Researcher: The target is the transcriptional repressor NrdR from Actinomycetes.

Target sequence: MLCPSCSSDSSRVVDSRTVEQGVSIRRRRECSQCHTRFTTIERSVLLVTKRNGVTEEFSRDKVIKGVRRACQGREVSDDALKRLAHEVEQSIRVQHGSQVQANQIGLAILDPLRKLDEVAYLRFASVYKSFNCAEDFEQEIESLRAHRAHRALQNAAEQVAPPQDVQDEQNAESN

Starting minibinder: ESELVRLLRALQRAIRDSPDFADAVEDFLRFIRRNGGSPEILRLLQRFLMADADEAEEIIRRAEQ

This is the structural model for those sequences.
């Protein structure tokens, strides 16, 4: 690993922590030449297999670009798109490991996108799922309405039982 | 103003105002069924849904003739 200050490839790890539900290791390194400390993130290479059999590395930017197009005319921030792309990558790494088919990425986008913006979700799904008839759209609209109804019930249940005091008391007891 | 153009403009407005979006899509789907389930009109819907503002206006302009 090249030092970002002096380009020496000699450094040592001074601290390591597992982050992002175990899919990444954050390391603090110290250069042996100039003693600059810098941080690296280590994760396995995630490969995407396209329909034609060609493989490429997973790209959050490609996820953001595809979702941003579905968000045209919507009030969706770049930060929300970055968080969505991070969520998509994490779910792929947890569920599929280090290699995934391209269509599985589209499937992984659907649920986070539905939570983010239902209009963008339907726009994305209409292309991603290759709808061939009006009934495909109708089934998706019905699914979207069902998810809205379920979320409303779930929000009502969460509002009834907020365990506010448990978290602060646990932190106060632990060292 | 043709029915196609009216539906495209209703859909364009509904993209901004999400409570009407599903209804606007369903109105367009009824139009597709009245036109024999045309694959061409379905693909136009899909292209329009993913269009930016400039592309959407071009699609509407071409639909006007």
């Amino acid at each position: 690993m090249l030092c970002p200050s002096c380009s020496s490839d000699s450094s040592r790890v001074v601290d390591s922590r597992t982050v992002e539900q175990g899919v990444s290791i954050r390391r603090r390194r110290e250069c042996s030449q100039c003693h600059t400390r810098f941080t690296t993130i280590e994760r396995s290479v995630l490969l995407v297999t396209k329909r034609n059999g060609v493989t490429e590395e997973f790209s959050r930017d490609k996820v953001i670009k595809g979702v941003r197009r579905a968000c045209q005319g919507r009030e969706v921030s770049d930060d929300a798109l970055k968080r969505l792309a991070h969520e998509v990558e994490q779910s792929i790494r947890v569920q599929h490991g280090s290699q995934v088919q391209a269509n599985q990425i589209g499937l992984a986008i659907l649920d986070p996108l539905r939570k983010l913006d239902e209009v963008a979700y339907l726009r994305f799904a209409s292309v991603y799922k290759s709808f061939n008839c009006a009934e495909d759209f109708e089934q998706e609209i019905e699914s979207l309405r069902a998810h809205r109804a379920h979320r409303a019930l779930q929000n009502a249940a969460e509002q009834v039982a907020p365990p506010q005091d448990v978290q602060d008391e646990q932190n106060a007891e632990s060292n | 103003e043709s029915e196609l153009v009216r539906l495209l403009r209703a859909l364009q407005r509904a993209i901004r105002d999400s409570p009407d979006f599903a209804d606007a899509v369903e109105d367009f789907l009824r139009f597709i069924r009245r036109n024999g389930g045309s694959p061409e009109i379905l693909r136009l819907l899909q292209r329009f849904l993913m269009a930016d503002a400039d592309e959407a206006e071009e699609i509407i302009r071409r639909a006007e003739q």

Modeller: All structures and binding outcomes here are computed, not measured.

Researcher: What does glutamate in place of Phe21 do, in the binder's second helix?

Modeller: It is predicted to impair binding greatly. The phenyl ring lies against target Val119, Leu122 and Arg123. Glutamate forms a salt bridge with that arginine but loses the leucine, suggesting that a charge pair cannot replace nonpolar coverage here.

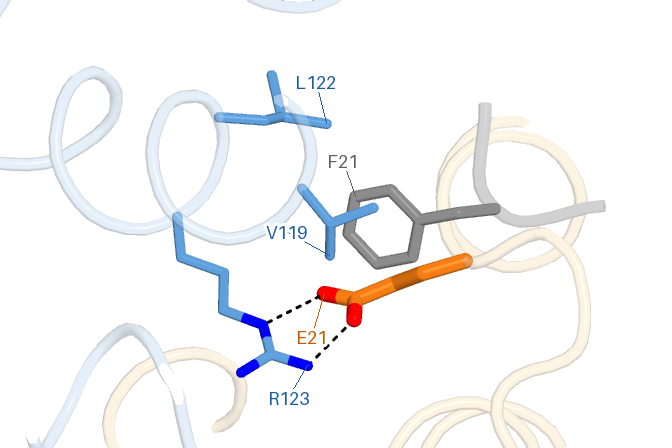
Glutamate in place of Phe21 beside Val119, Leu122 and Arg123, with the old side chain gray, the new one orange and target residues blue. Dashes in these pictures mark polar contacts in a single prediction; a bond that most other predictions lack is treated as absent in the text.

Researcher: And glutamine in place of Ile15, in the first helix, with tryptophan in place of Leu29, in the second?

Modeller: Predicted binding is sharply reduced. Ile15 rests against target Arg123, and Leu29 against target Ala134 and Phe137. The mutant cannot be placed reliably, so neither added polarity nor added bulk can be singled out.

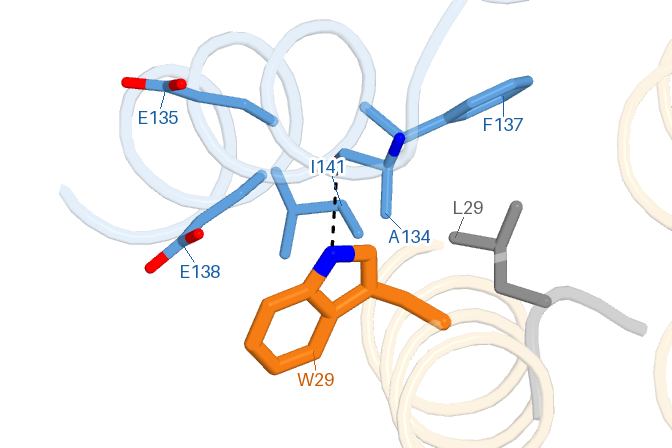
Tryptophan in place of Leu29, near target Ala134 and Phe137.

Researcher: What about leucine in place of Ala14, in the first helix?

Modeller: The predicted effect is negative. Alanine only grazes target Arg74 and leucine finds no lasting partner, so the contacts leave the decline unexplained.

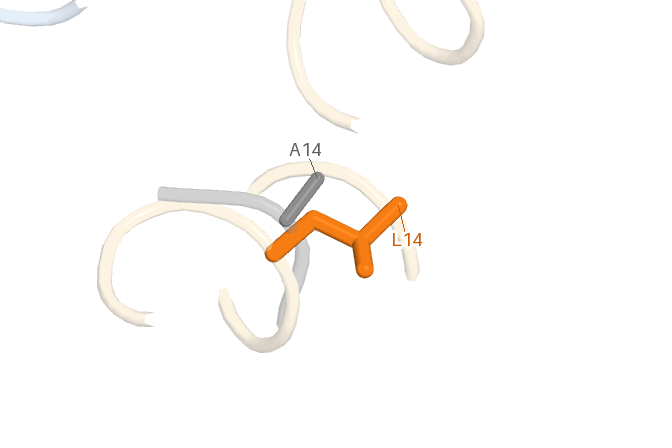
Leucine in place of Ala14, with no target residue close enough to draw.

Researcher: Suppose we put aspartate in place of Arg16, valine in place of Phe21, tryptophan in place of Ala22 and glutamine in place of Asp23?

Modeller: That is predicted to impair binding severely. Tryptophan reaches target Glu118, Leu122, Ile141 and Leu144, but valine retains only target Val119. Arg16's backbone hydrogen bond to target Arg74 and Asp23's salt bridge to target Arg145 also disappear. Together, the losses may outweigh the new contacts.

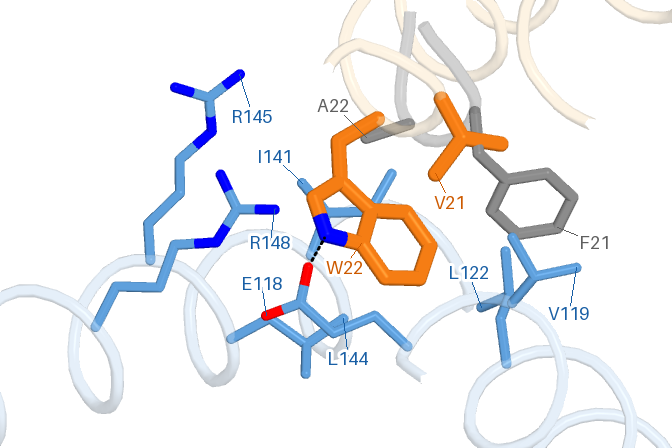
Tryptophan in place of Ala22 and valine in place of Phe21, near target Glu118, Val119 and Leu122.

Researcher: Around the third helix's end, how about phenylalanine in place of Leu49, tyrosine in place of Met50, methionine in place of Ala51 and asparagine in place of Asp52?

Modeller: The predicted effect is strongly negative. Leu49 and Met50 both meet target Arg123, and also reach target Phe137 and Val127 respectively. Rigid rings might fit poorly there, but no dependable arrangement emerges to show it.

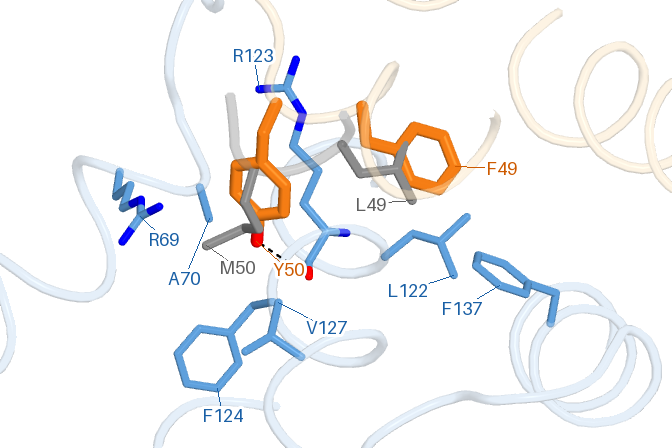
Tyrosine in place of Met50 and phenylalanine in place of Leu49, near target Arg123, Val127 and Phe137.

Researcher: What comes of aspartate in place of Ala14, tyrosine in place of both Asp23 and Glu26, and asparagine in place of Gln46?

Modeller: Predicted binding is greatly reduced. Both salt bridges to target Arg145 vanish, although Tyr26 hydrogen-bonds to target Glu142. In the third helix, Gln46 bonds to the target backbone at Ser126 and Phe131, whereas the shorter asparagine bonds only to the latter. The lost charge pairs are one plausible cause.

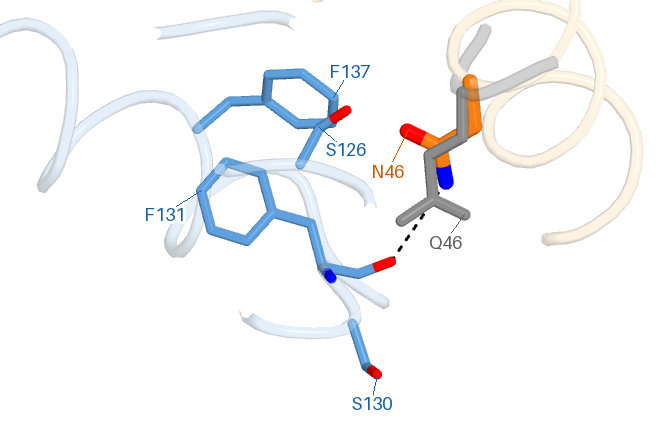
Asparagine in place of Gln46, near target Ser126, Phe131 and Phe137.

Researcher: And lysine in place of Ile15, alone?

Modeller: It is predicted to impair binding heavily. Isoleucine sits by target Arg74 and Arg123, which could repel lysine, though the mutant's placement is uncertain.

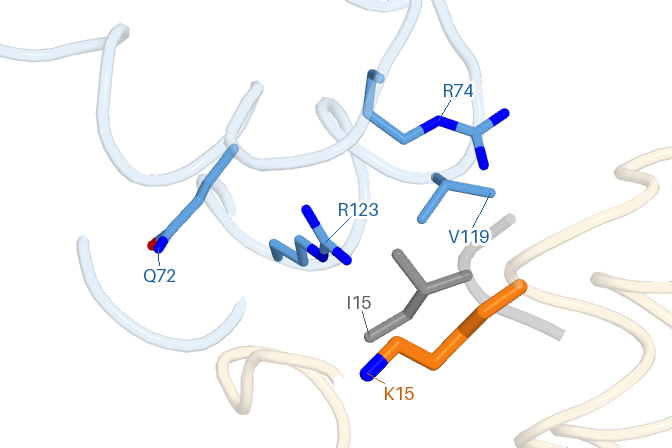
Lysine in place of Ile15, near target Arg74 and Arg123.

Researcher: The next step has glutamate in place of both Ala14 and Asp52, proline in place of Glu26 and methionine in place of Leu29. How does it fare?

Modeller: Its predicted effect is large and negative, with no trustworthy bound structure. Proline removes the charge that pairs with target Arg145 and may distort the second helix, but its share is unknown.

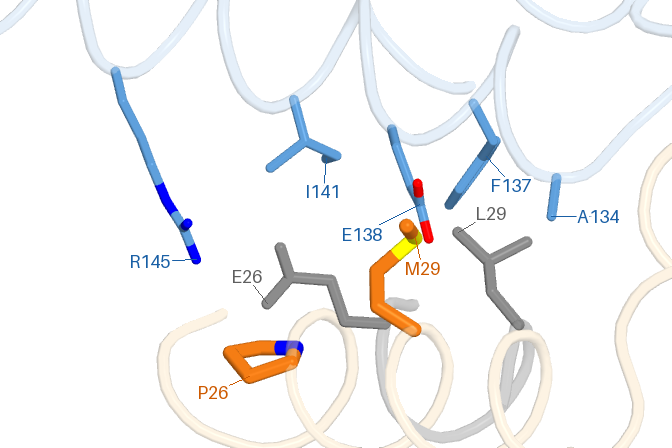
Methionine in place of Leu29 and proline in place of Glu26, near target Phe137, Ile141 and Arg145.

Researcher: What about tryptophan in place of both Ile15 and Val25, alanine in place of Arg16 and phenylalanine in place of Leu29?

Modeller: Predicted binding is steeply reduced. Val25 nestles against target Ile141, and Ile15 and Leu29 already meet the target too. Larger rings could crowd the interface, although the new contacts cannot be resolved.

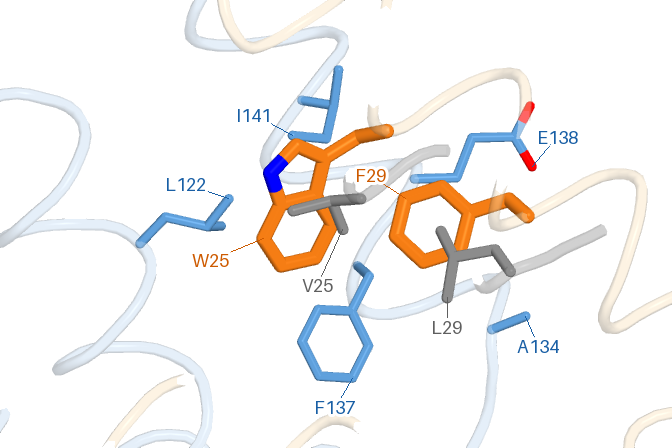
Phenylalanine in place of Leu29 and tryptophan in place of Val25, near target Phe137 and Ile141.

Researcher: How does glutamate in place of Ile15 behave?

Modeller: The predicted effect is strongly negative. It keeps the backbone hydrogen bond to target Arg74 and adds a salt bridge to target Arg123, while binder Leu49 stops leaning on that arginine. Since either charge fares badly, position 15 probably needs a nonpolar side chain.

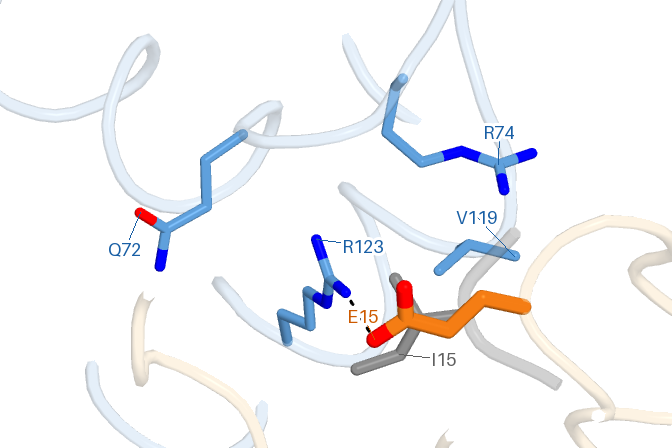
Glutamate in place of Ile15, near target Arg74, Val119 and Arg123.

Researcher: And tyrosine in place of Arg16, valine in place of Asp17, alanine in place of Val25 and glutamate in place of Leu42?

Modeller: They are predicted to impair binding greatly. Leu42, in the third helix, covers target Asn132, Cys133 and Phe137. Burying a charge there could be costly, as could shrinking Val25, but the modelled complex is too uncertain to tell.

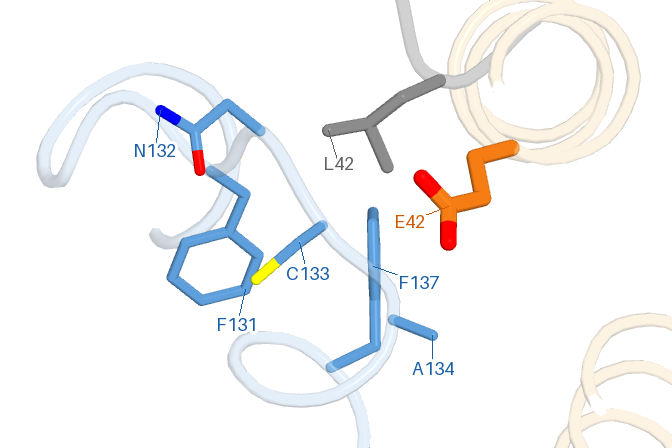
Glutamate in place of Leu42, near target Asn132, Cys133 and Phe137.

Researcher: What follows from tryptophan in place of Ile15, glutamate in place of Ser18, methionine in place of Phe21 and tyrosine in place of Leu29?

Modeller: Predicted binding is much reduced, and the binder finds no convincing position. Its nonpolar contacts around target Val119 and Phe137 are altered together, so the cause is unclear.

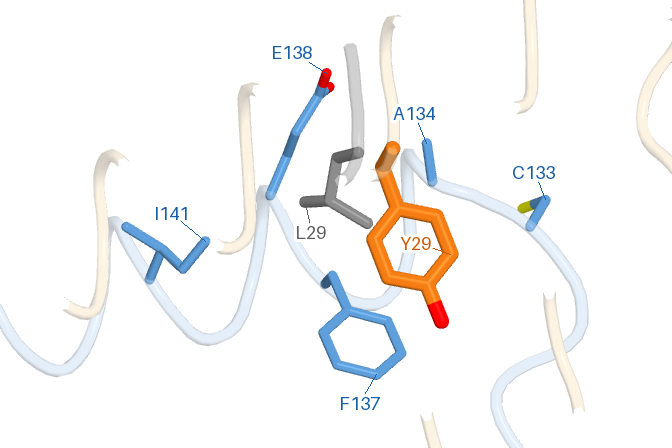
Tyrosine in place of Leu29, near target Ala134 and Phe137.

Researcher: How about asparagine in place of Ser18, in a loop, and proline in place of Asp23?

Modeller: Predicted binding is essentially unchanged, so the starting design remains the incumbent. Position 18 still only brushes target Arg74. Asp23's salt bridge to target Arg145 goes, but binder Asp20 gains one with target Arg148, perhaps compensating.

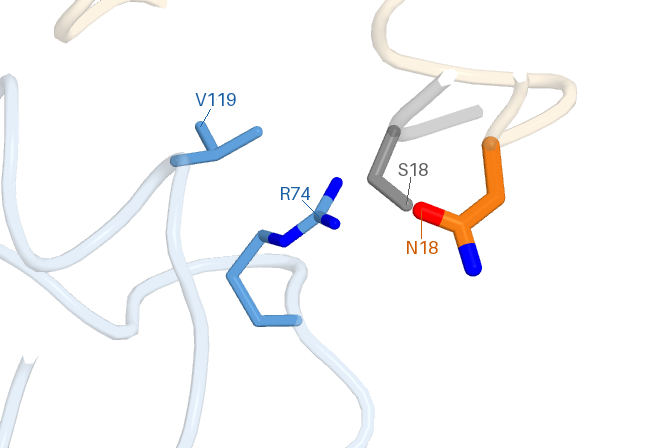
Asparagine in place of Ser18, near target Arg74 and Val119.

Researcher: And glutamine in place of Ala56, in the fourth helix?

Modeller: This mutation is predicted to improve binding and joins the incumbent. Neither residue holds a target contact. Elsewhere, binder Pro19 gains a backbone hydrogen bond to target Arg148, and binder Ala22 takes over from Glu26 against target Ile141. Other contacts are lost, so the benefit has no clear explanation.

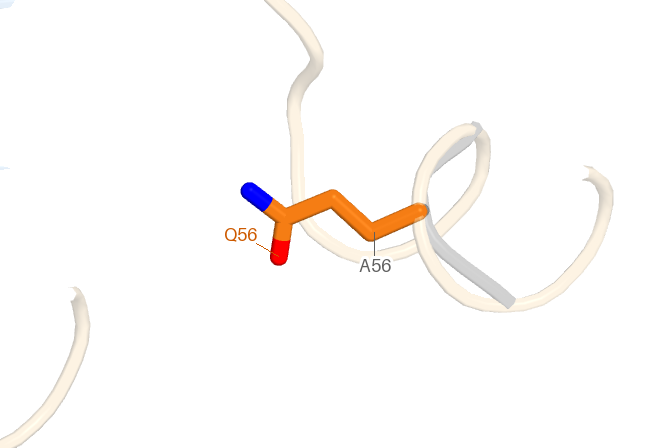
Glutamine in place of Ala56, with the earlier binder overlaid on the new pose and no target residue close enough to draw.

Researcher: On that design, what do leucine in place of Ala22 and tyrosine in place of Gln46 do?

Modeller: Predicted binding is improved, and both are carried forward. Leucine extends alanine's contact with target Ile141 to Leu144, Arg145 and Arg148. Tyrosine hydrogen-bonds to the target backbone at Ser126 instead of Phe131, and lies against both residues and Phe137. Wider nonpolar coverage from either mutation may contribute.

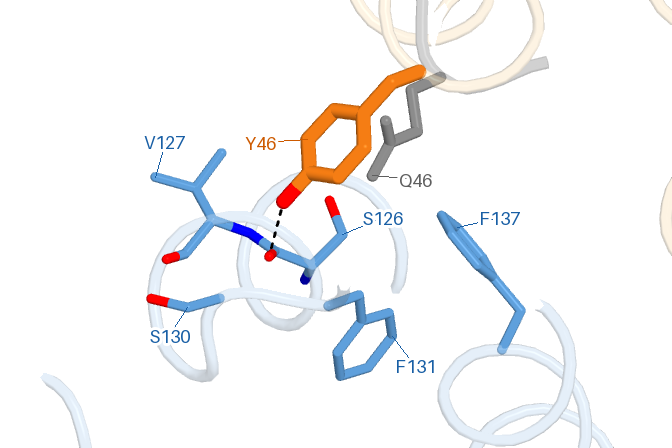
Tyrosine in place of Gln46, near target Ser126, Phe131 and Phe137.

Researcher: What about valine in place of Leu22, alanine in place of Glu26, phenylalanine in place of Leu42 and threonine in place of Leu44?

Modeller: The predicted effect is roughly neutral, and the incumbent stays. Valine keeps leucine's partners, phenylalanine adds target Ala134, and position 44 remains outside the interface. Glu26's salt bridge and Tyr46's hydrogen bond are lost, so gains and losses may cancel.

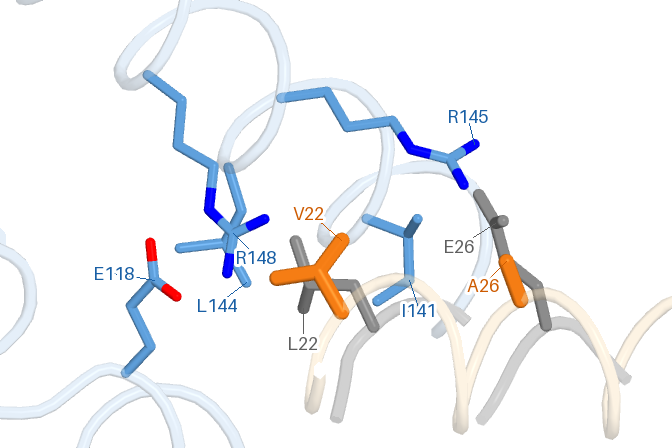
Valine in place of Leu22 and alanine in place of Glu26, near target Ile141, Leu144 and Arg145.

Researcher: And asparagine in place of Gly37, phenylalanine in place of Leu45, glutamine in place of Met50 and proline in place of Ala53?

Modeller: The predicted effect is positive, and all four enter the incumbent. In the third helix, Phe45 presses against target Phe137, which leucine only skimmed. Gln50 keeps methionine's contact with target Arg123 and adds hydrogen bonds to its backbone and to target Ser126. Pro53 meets target Gly73, while Asn37, in a loop, grazes target Ala134. Aromatic contact and hydrogen bonding may both help, but this step isolates neither.

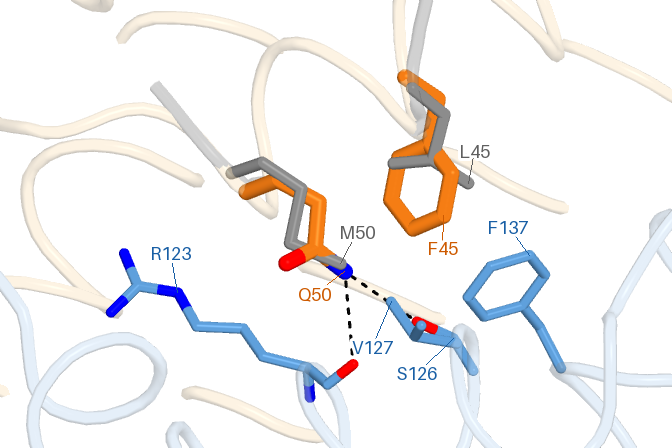
Glutamine in place of Met50 and phenylalanine in place of Leu45, near target Arg123, Ser126 and Phe137.

Researcher: Which design is best overall?

Modeller: This incumbent, whose interface is confidently modelled and whose predicted binding is greatly improved over the start: ESELVRLLRALQRAIRDSPDFLDAVEDFLRFIRRNGNSPEILRLFYRFLQADPDEQEEIIRRAEQ

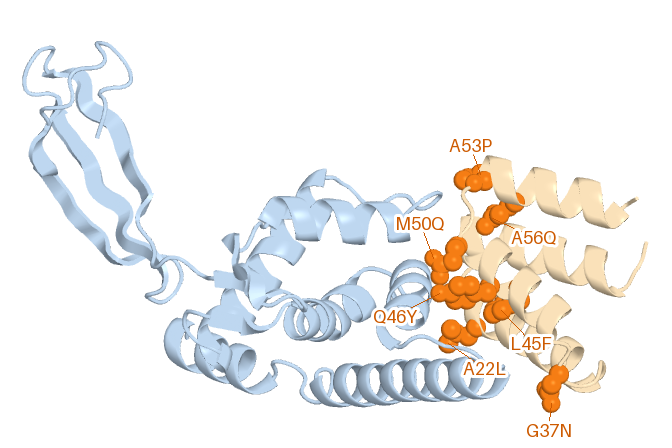
The whole final complex, with the target pale blue, the binder pale orange and side chains that differ from the start as orange spheres.

Researcher: What does this target want from a binder?

Modeller: The predictions favor a nonpolar face over target Val119, Leu122, Phe137 and Ile141, built from binder Ile15, Phe21, Val25, Leu29, Leu42 and Leu49. Of these, only Ile15 and Phe21 have support from single mutations. Grouped mutations favor leucine or valine at 22, aromatic rings at 45 and 46 beside target Phe137, and a hydrogen-bonding glutamine at 50.

Around that face, binder Asp23 and Glu26 pair with target Arg145, and binder Arg33 with target Glu135 and Glu138. Steps removing either Asp23 or Glu26 can be neutral, so neither appears essential.

The predictions disfavor charge at 15 or glutamate at 21, even when a salt bridge forms. More tentatively, they argue against larger rings at 25, 29 or 49 and an acid at 42, which appear only alongside other mutations.